# Side-chain edits in a minibinder against a rhamnogalacturonan lyase domain-containing protein

The target was a rhamnogalacturonan lyase domain-containing protein from Bacteroidales, possibly a single domain of it.

Target sequence: MDIGPDGYFKFKYLMDGNYIVFAYNKYPNGYEEAVFDTVYVHKGKNATTKDIYIHEGKMFGKSFIKGTILAEYYDKNVLIDSRPAVDQRVYIRKKGSTMPFDDVRAGTDGTFIFEKLAVGEYQIYGISETEDRVLYVRNITDVKVTEKETMTEISDPIIIRLRS

Starting binder sequence: MDYTLEESREIARRMLKEAREEGDKELIIILNFDDFKRALEVFKELAKEFSEEIEEIVIDYDKERGRARLVIDINFN

Here is the predicted structure of the unmutated complex.
Amino acid sequence: MDIGPDGYFKFKYLMDGNYIVFAYNKYPNGYEEAVFDTVYVHKGKNATTKDIYIHEGKMFGKSFIKGTILAEYYDKNVLIDSRPAVDQRVYIRKKGSTMPFDDVRAGTDGTFIFEKLAVGEYQIYGISETEDRVLYVRNITDVKVTEKETMTEISDPIIIRLRS
Amino acid sequence: MDYTLEESREIARRMLKEAREEGDKELIIILNFDDFKRALEVFKELAKEFSEEIEEIVIDYDKERGRARLVIDINFN
């Protein structure tokens, strides 16, 4: 399946034998058109509703989540340095989703802020990298925004493992 | 430089083993590819091999980096 100059494909495997195909229109200026779902069902199980809401829209609200992110550097499984993960991306997703809906870069002291959040339950994470350059996530922080127009602060830093 | 199918299998096996040994509740593996057709091949084979472990496997376009991105979400519950 070829991708046109402004398009791409998204596949989800949610259960035995089920595949879900998505096509997104991407314009040269970086805009993404509204989500178009193509459902591809294999025998065994039906496609799930999870694949219908990948880009239901940005979360709109007036609340914030603030936290810090630290990078740990290992040499042969020995921690050799730990410091603010300056300019690293921090990702946010709704609880129960696999894909994030937003990301921000950490500032000079490792501080990050997500804005315009509705009341809800979120999960926040950074991406770690193994010595052989495999990207992964193991530590996902649950955060609950309970009130409108508030700042929710994550008390513990998000920890990622990076290459030195 | 794109992962081969065999490299992708070895990565998934290793990281799943390590996550289990550490008692992790969830593992997400992210593989980026320049060649979308290669990403689709790996997607299909990993979905088949790890069908019992995978909660969700997604391939999409990482617009920031201009690459295909395979995201493998594994839950150990």

All structures and binding outcomes described here were predicted by computation, and none was measured in an assay.

## 1. Leu40 to Glu and Ile59 to Tyr

The starting binder was the first template, meaning the best design so far. Its Leu40 (helix 2) and Ile59 (strand 2) packed on target Phe11, with which Ile59 also shared backbone hydrogen bonding. The predicted effect of replacing them was negative. The binder shifted, and neither new residue held a steady contact. Charge and extra bulk may have suited this hydrophobic patch poorly.

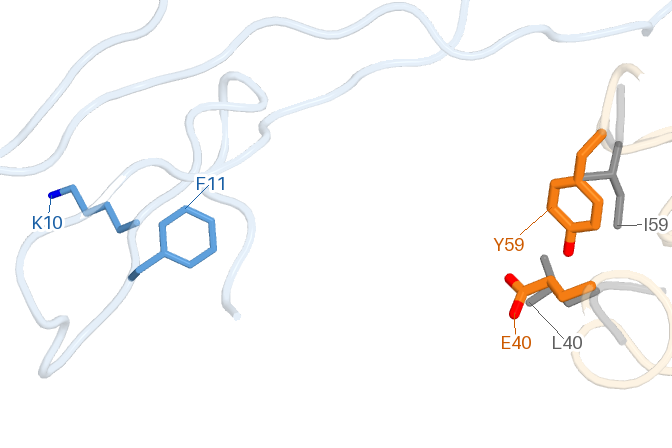
Ile59 to Tyr and Leu40 to Glu near target Lys10 and Phe11, with old side chains gray, new ones orange and target residues blue. Throughout, dashed lines are the polar contacts of just the one model drawn; the discussion ignores those that don't recur across predictions.

## 2. Arg14 to Glu and Phe43 to Ala

Binder Arg14 (helix 1) formed a salt bridge with target Asp132, while Phe43 (helix 2) lay against target Phe11, Lys12 and Tyr19. This variant had a strongly negative predicted effect. Both positions lost contact as the binder moved. Glutamate would repel the aspartate, and alanine cannot fill a ring's space, so either edit could have been responsible.

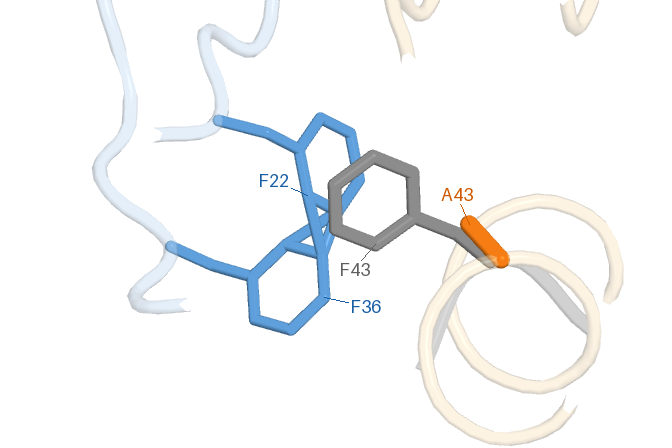
Phe43 to Ala with target Phe22 and Phe36, the old binder overlaid on the new pose.

## 3. Ile29 to Trp and Phe43 to Asn

Binder Ile29 (strand 1) grazed target Val134, Leu135 and Tyr136, and Phe43 made the packing just described. The predicted effect was again strongly negative. The binder could not be placed reliably, leaving no new contacts to interpret.

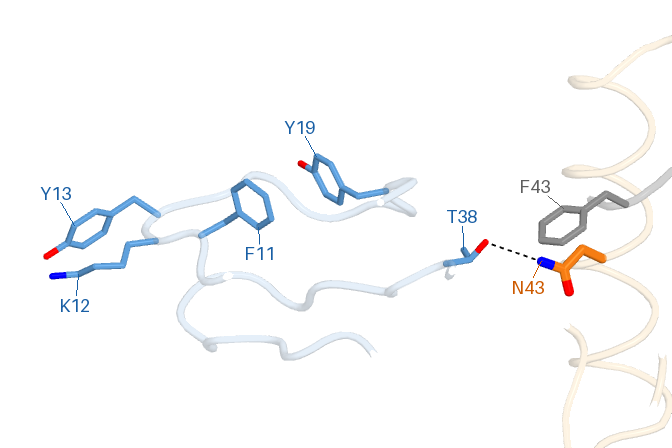
Phe43 to Asn with target Phe11, Lys12, Tyr13, Tyr19 and Thr38.

## 4. Val58 to Arg and Glu64 to Asp

Binder Val58 (strand 2) packed on target Lys10, Lys12 and Met99, and the loop residue Glu64 paired with target Arg89. Together the edits had a positive predicted effect, and the variant became the template. Arg58 retained Met99, while Asp64 formed salt bridges with target Arg89 and Arg105. Binder Arg65 also no longer sat close to the like-charged Arg89. Better charge matching plausibly outweighed contacts lost by binder Val71 and Asp73, although neither edit was tested alone.

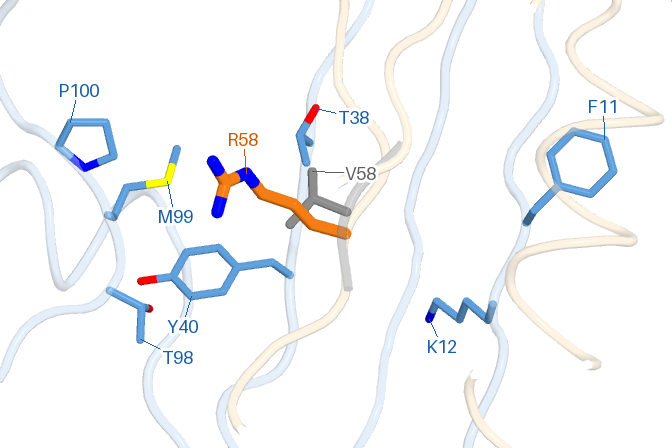
Val58 to Arg among target residues including Lys12, Tyr40, Thr98 and Met99.

## 5. Glu22 to Asp and Ile72 to Thr

In the template, Glu22 (helix 1) made a salt bridge with target Arg138, and Ile72 (strand 3) had no lasting target contact. A large negative effect was predicted. Asp22 preserved the bridge and Thr72 stayed off the interface, yet the pose changed. A polar residue at 72 may have weakened the binder's own core.

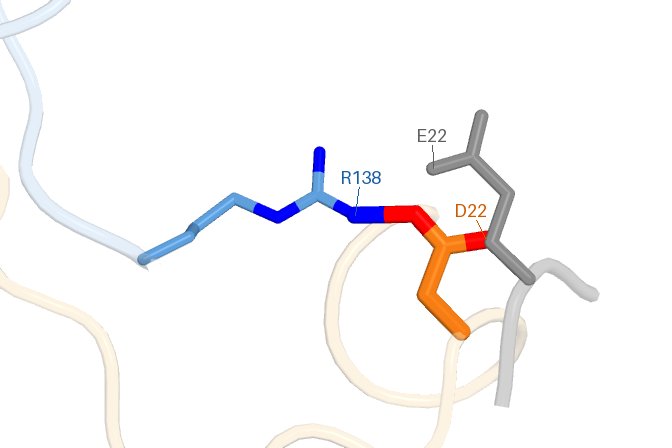
Glu22 to Asp beside target Arg138.

## 6. Met1 to Ser and Leu31 to Phe

The binder's terminal Met1 had no stable target contact, and Leu31 (strand 1) only brushed target Val134. The predicted effect proved strongly negative. Neither replacement engaged the target, and binder Ser51 and Asp73 even gained packing, so the contacts did not explain the loss.

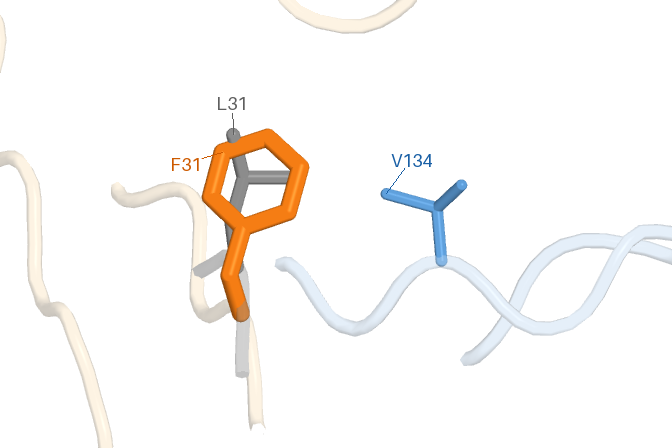
Leu31 to Phe near target Val134.

## 7. Glu18 to Thr and Phe43 to Tyr

Binder Glu18 (helix 1) was salt-bridged to target Arg138, while Phe43, in this template, lightly touched target Ile20. For this pair the predicted effect was negative. The binder shifted, with neither new residue in steady contact. Threonine removed the complementary charge, and tyrosine's hydroxyl may have suited nonpolar surroundings poorly.

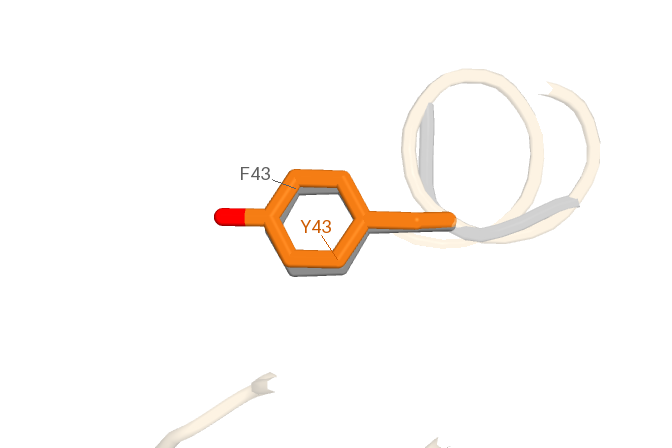
Phe43 to Tyr, with the old binder overlaid on the new pose and no target residue close enough to draw.

## 8. Ile29 to Tyr and Asp64 to Tyr

Binder Ile29 skimmed target Val134 and Leu135, and Asp64 bridged target Arg89 and Arg105. The variant's predicted effect was negative by a wide margin. In an altered pose Tyr29 reached target Tyr136, but Tyr64 lost the arginines and binder Met15 left target Val134. Removing the acid from a basic patch was a likely contributor.

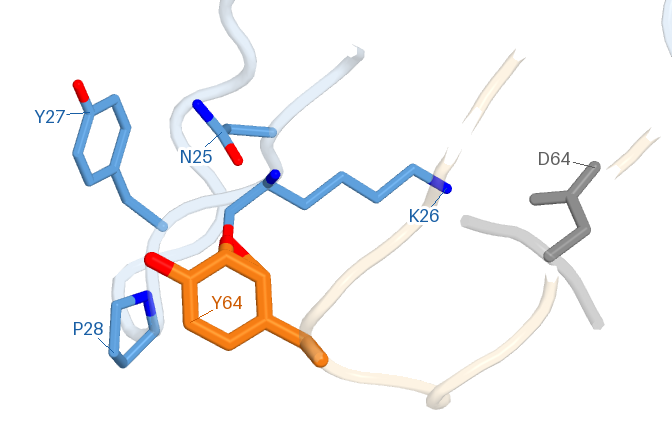
Asp64 to Tyr with target Asn25, Lys26, Tyr27 and Pro28, the old binder overlaid on the new pose.

## 9. Ile29 to Val and Asn32 to Tyr

Both binder residues lay on strand 1, Ile29 in light contact with target Val134 and Leu135, and Asn32 with Leu135. The edits gave a negative predicted effect. Val29 remained marginal and Tyr32 packed on Leu135, so no lost contact accounted for the result.

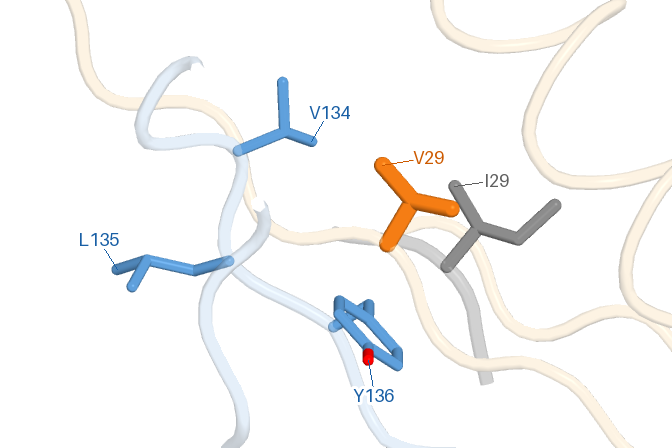
Ile29 to Val beside target Val134, Leu135 and Tyr136.

## 10. Arg14 to Tyr and Met15 to Ile

On helix 1, binder Arg14 paired with target Asp132, and Met15 rested on target Val134 and Tyr136. Here the predicted effect was strongly negative. No dependable pose emerged. As in variant 2, losing the positive charge at 14 may have mattered, though branched isoleucine could also have fitted less well than flexible methionine.

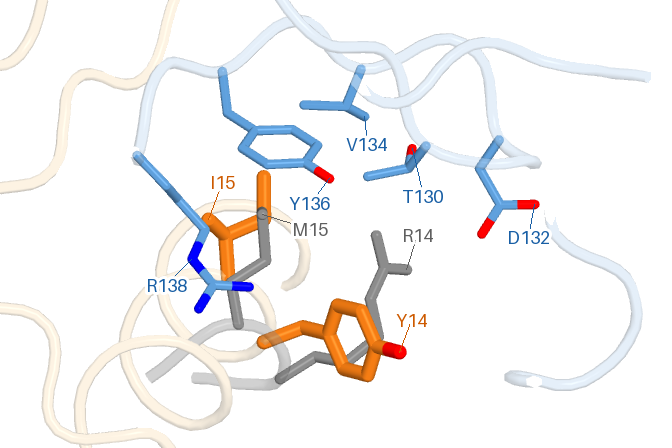
Met15 to Ile and Arg14 to Tyr with target Thr130, Asp132, Val134, Tyr136 and Arg138.

## 11. Tyr61 to Lys and Asp73 to Asn

Binder Tyr61 (strand 2) packed on target Phe36, and Asp73 (strand 3) formed a salt bridge with target Arg93. The predicted effect was positive, so both edits passed into the template. Lys61 made no steady contact, and Asn73 packed on target Thr98. Elsewhere, binder Phe43 gained target Val41 and binder Glu56 hydrogen-bonded to target His42, while binder Glu22 lost its bridge to target Arg138. Giving up the old contacts may have let strand 2 and helix 2 settle more closely.

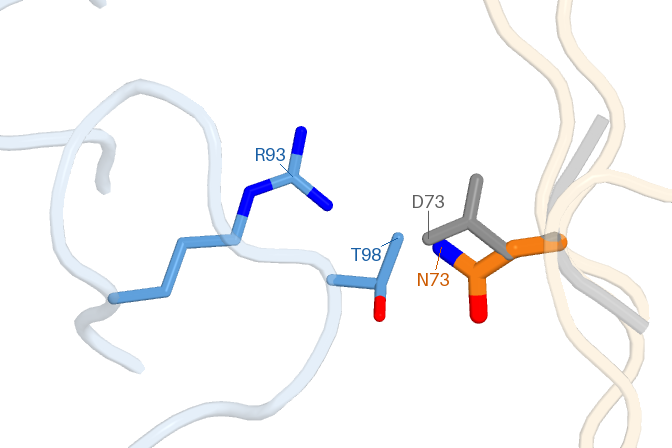
Asp73 to Asn near target Arg93 and Thr98.

## 12. Met15 to Leu and Glu22 to Asp

Binder Met15 still packed on target Val134 and Tyr136, whereas Glu22 now scarcely reached target Arg138. The predicted effect was essentially neutral, and the template was retained. Leu15 touched its neighbors only lightly and backbone bonding to target Lys43 was lost, but Asp22 restored the Arg138 bridge, perhaps in compensation. This tolerance of Asp22, albeit in another template, pointed to Thr72 as the likelier problem in variant 5.

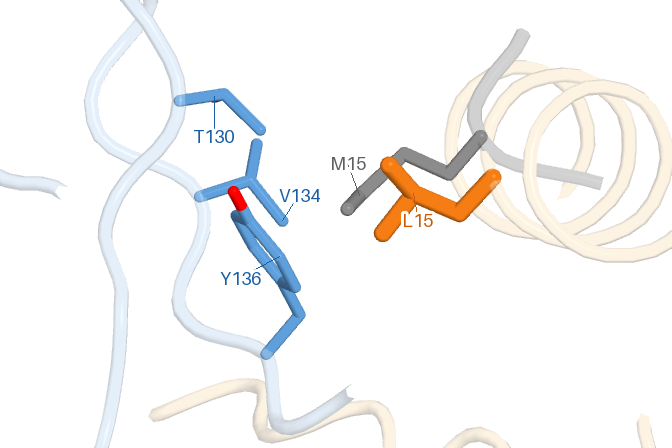
Met15 to Leu with target Thr130, Val134 and Tyr136.

## 13. Glu10 to Arg and Leu31 to Phe

Binder Glu10 (helix 1) had no persistent target contact, and Leu31 grazed target Val134. A negative effect was predicted. Neither new side chain held the target, and binder Glu56 lost target His42. Since Phe31 also appeared in variant 6, its bulk may have disturbed the binder's own packing.

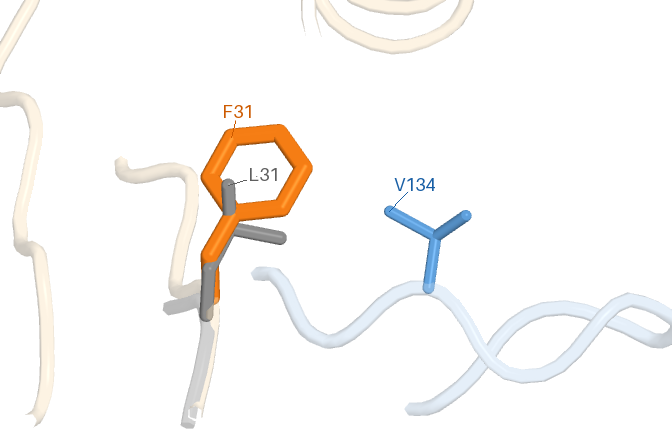
Leu31 to Phe beside target Val134.

## 14. Ile57 to Val and Ala68 to Pro

Binder Ile57 (strand 2) packed on target Val41 and hydrogen-bonded to it backbone to backbone, while Ala68 (strand 3) lay off the interface. The pair's predicted effect was large and negative. In a shifted pose, Val57 only brushed target Phe11, Lys12, Ile20 and Phe22, and hydrogen bonds to target Val41, His42 and Lys43 disappeared. Proline, lacking an amide hydrogen, may have distorted the binder's sheet, or valine may have been too small.

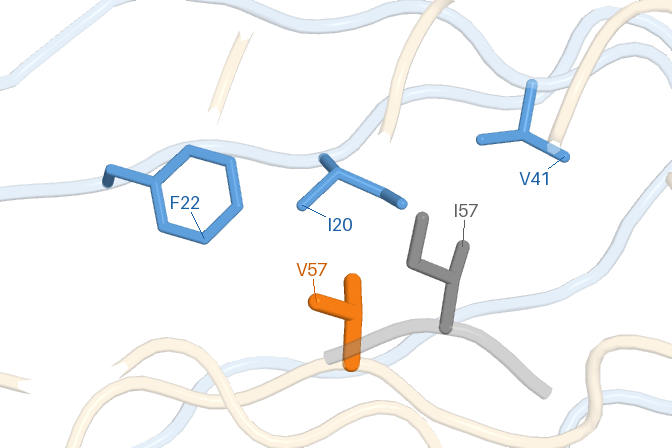
Ile57 to Val with target Ile20, Phe22 and Val41.

## 15. Glu26 to Leu and Lys63 to Ile

Binder Glu26 (strand 1) bridged to target Arg93 and packed on target Ile140. The loop residue Lys63 bridged to target Asp103 and lay against target Arg89. Substituting both had a negative predicted effect. Leu26 kept only Ile140, Ile63 lost contact, and the binder moved. Hydrophobic side chains apparently could not replace these charge pairs.

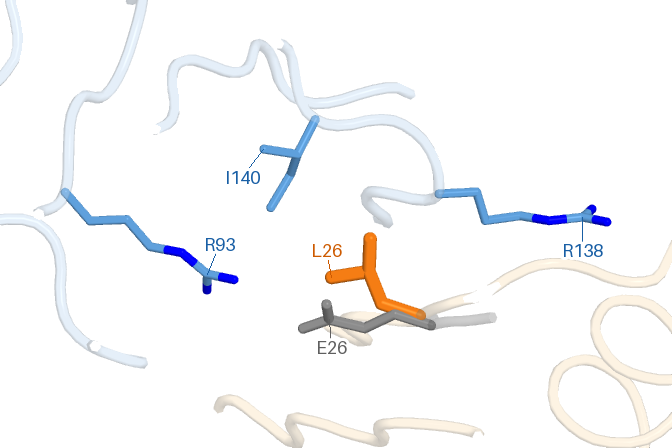
Glu26 to Leu with target Arg93, Arg138 and Ile140.

## What the predictions favor at this target

The best design was variant 11, which carried Val58 to Arg, Tyr61 to Lys, Glu64 to Asp and Asp73 to Asn. Its interface was modelled with confidence, and its predicted binding was far better than the starting binder's.

Final binder sequence: MDYTLEESREIARRMLKEAREEGDKELIIILNFDDFKRALEVFKELAKEFSEEIEEIRIDKDKDRGRARLVININFN

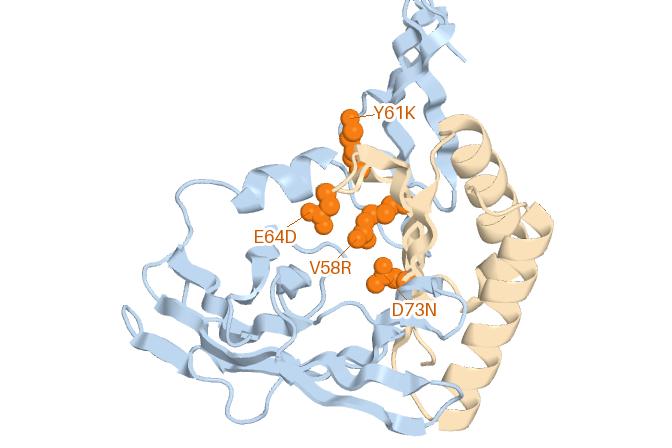
The final complex, with the target pale blue, the binder pale orange and side chains that differ from the start as orange spheres.

The predictions favored a binder that paired with target strands at two sites. Binder Ile28 and Ile30 bonded to the backbone of target Val137 and Leu135, while binder Glu55, Ile57 and Ile59 bonded to that of target Lys43, Val41 and Val39. Hydrophobic side chains supported both sites, notably binder Ile11 and Met15 on target Val134, and binder Phe43 on target Ile20, Val39 and Val41.

Around these, complementary charge was favored: basic binder residues at 14 and 63 for target Asp132 and Asp103, and acids at 24, 26 and 64 for target Arg138, Arg93 and the Arg89–Arg105 pair, respectively. Binder Arg58 and Asn73 were well accommodated against target Met99 and Thr98.

Because edits came in pairs, individual blame remained uncertain. The predictions nevertheless argued against removing the charges at binder positions 14, 26, 63 and 64, replacing Phe43 or Ile29, enlarging Leu31, or placing proline or threonine at 68 and 72, respectively, in strand 3.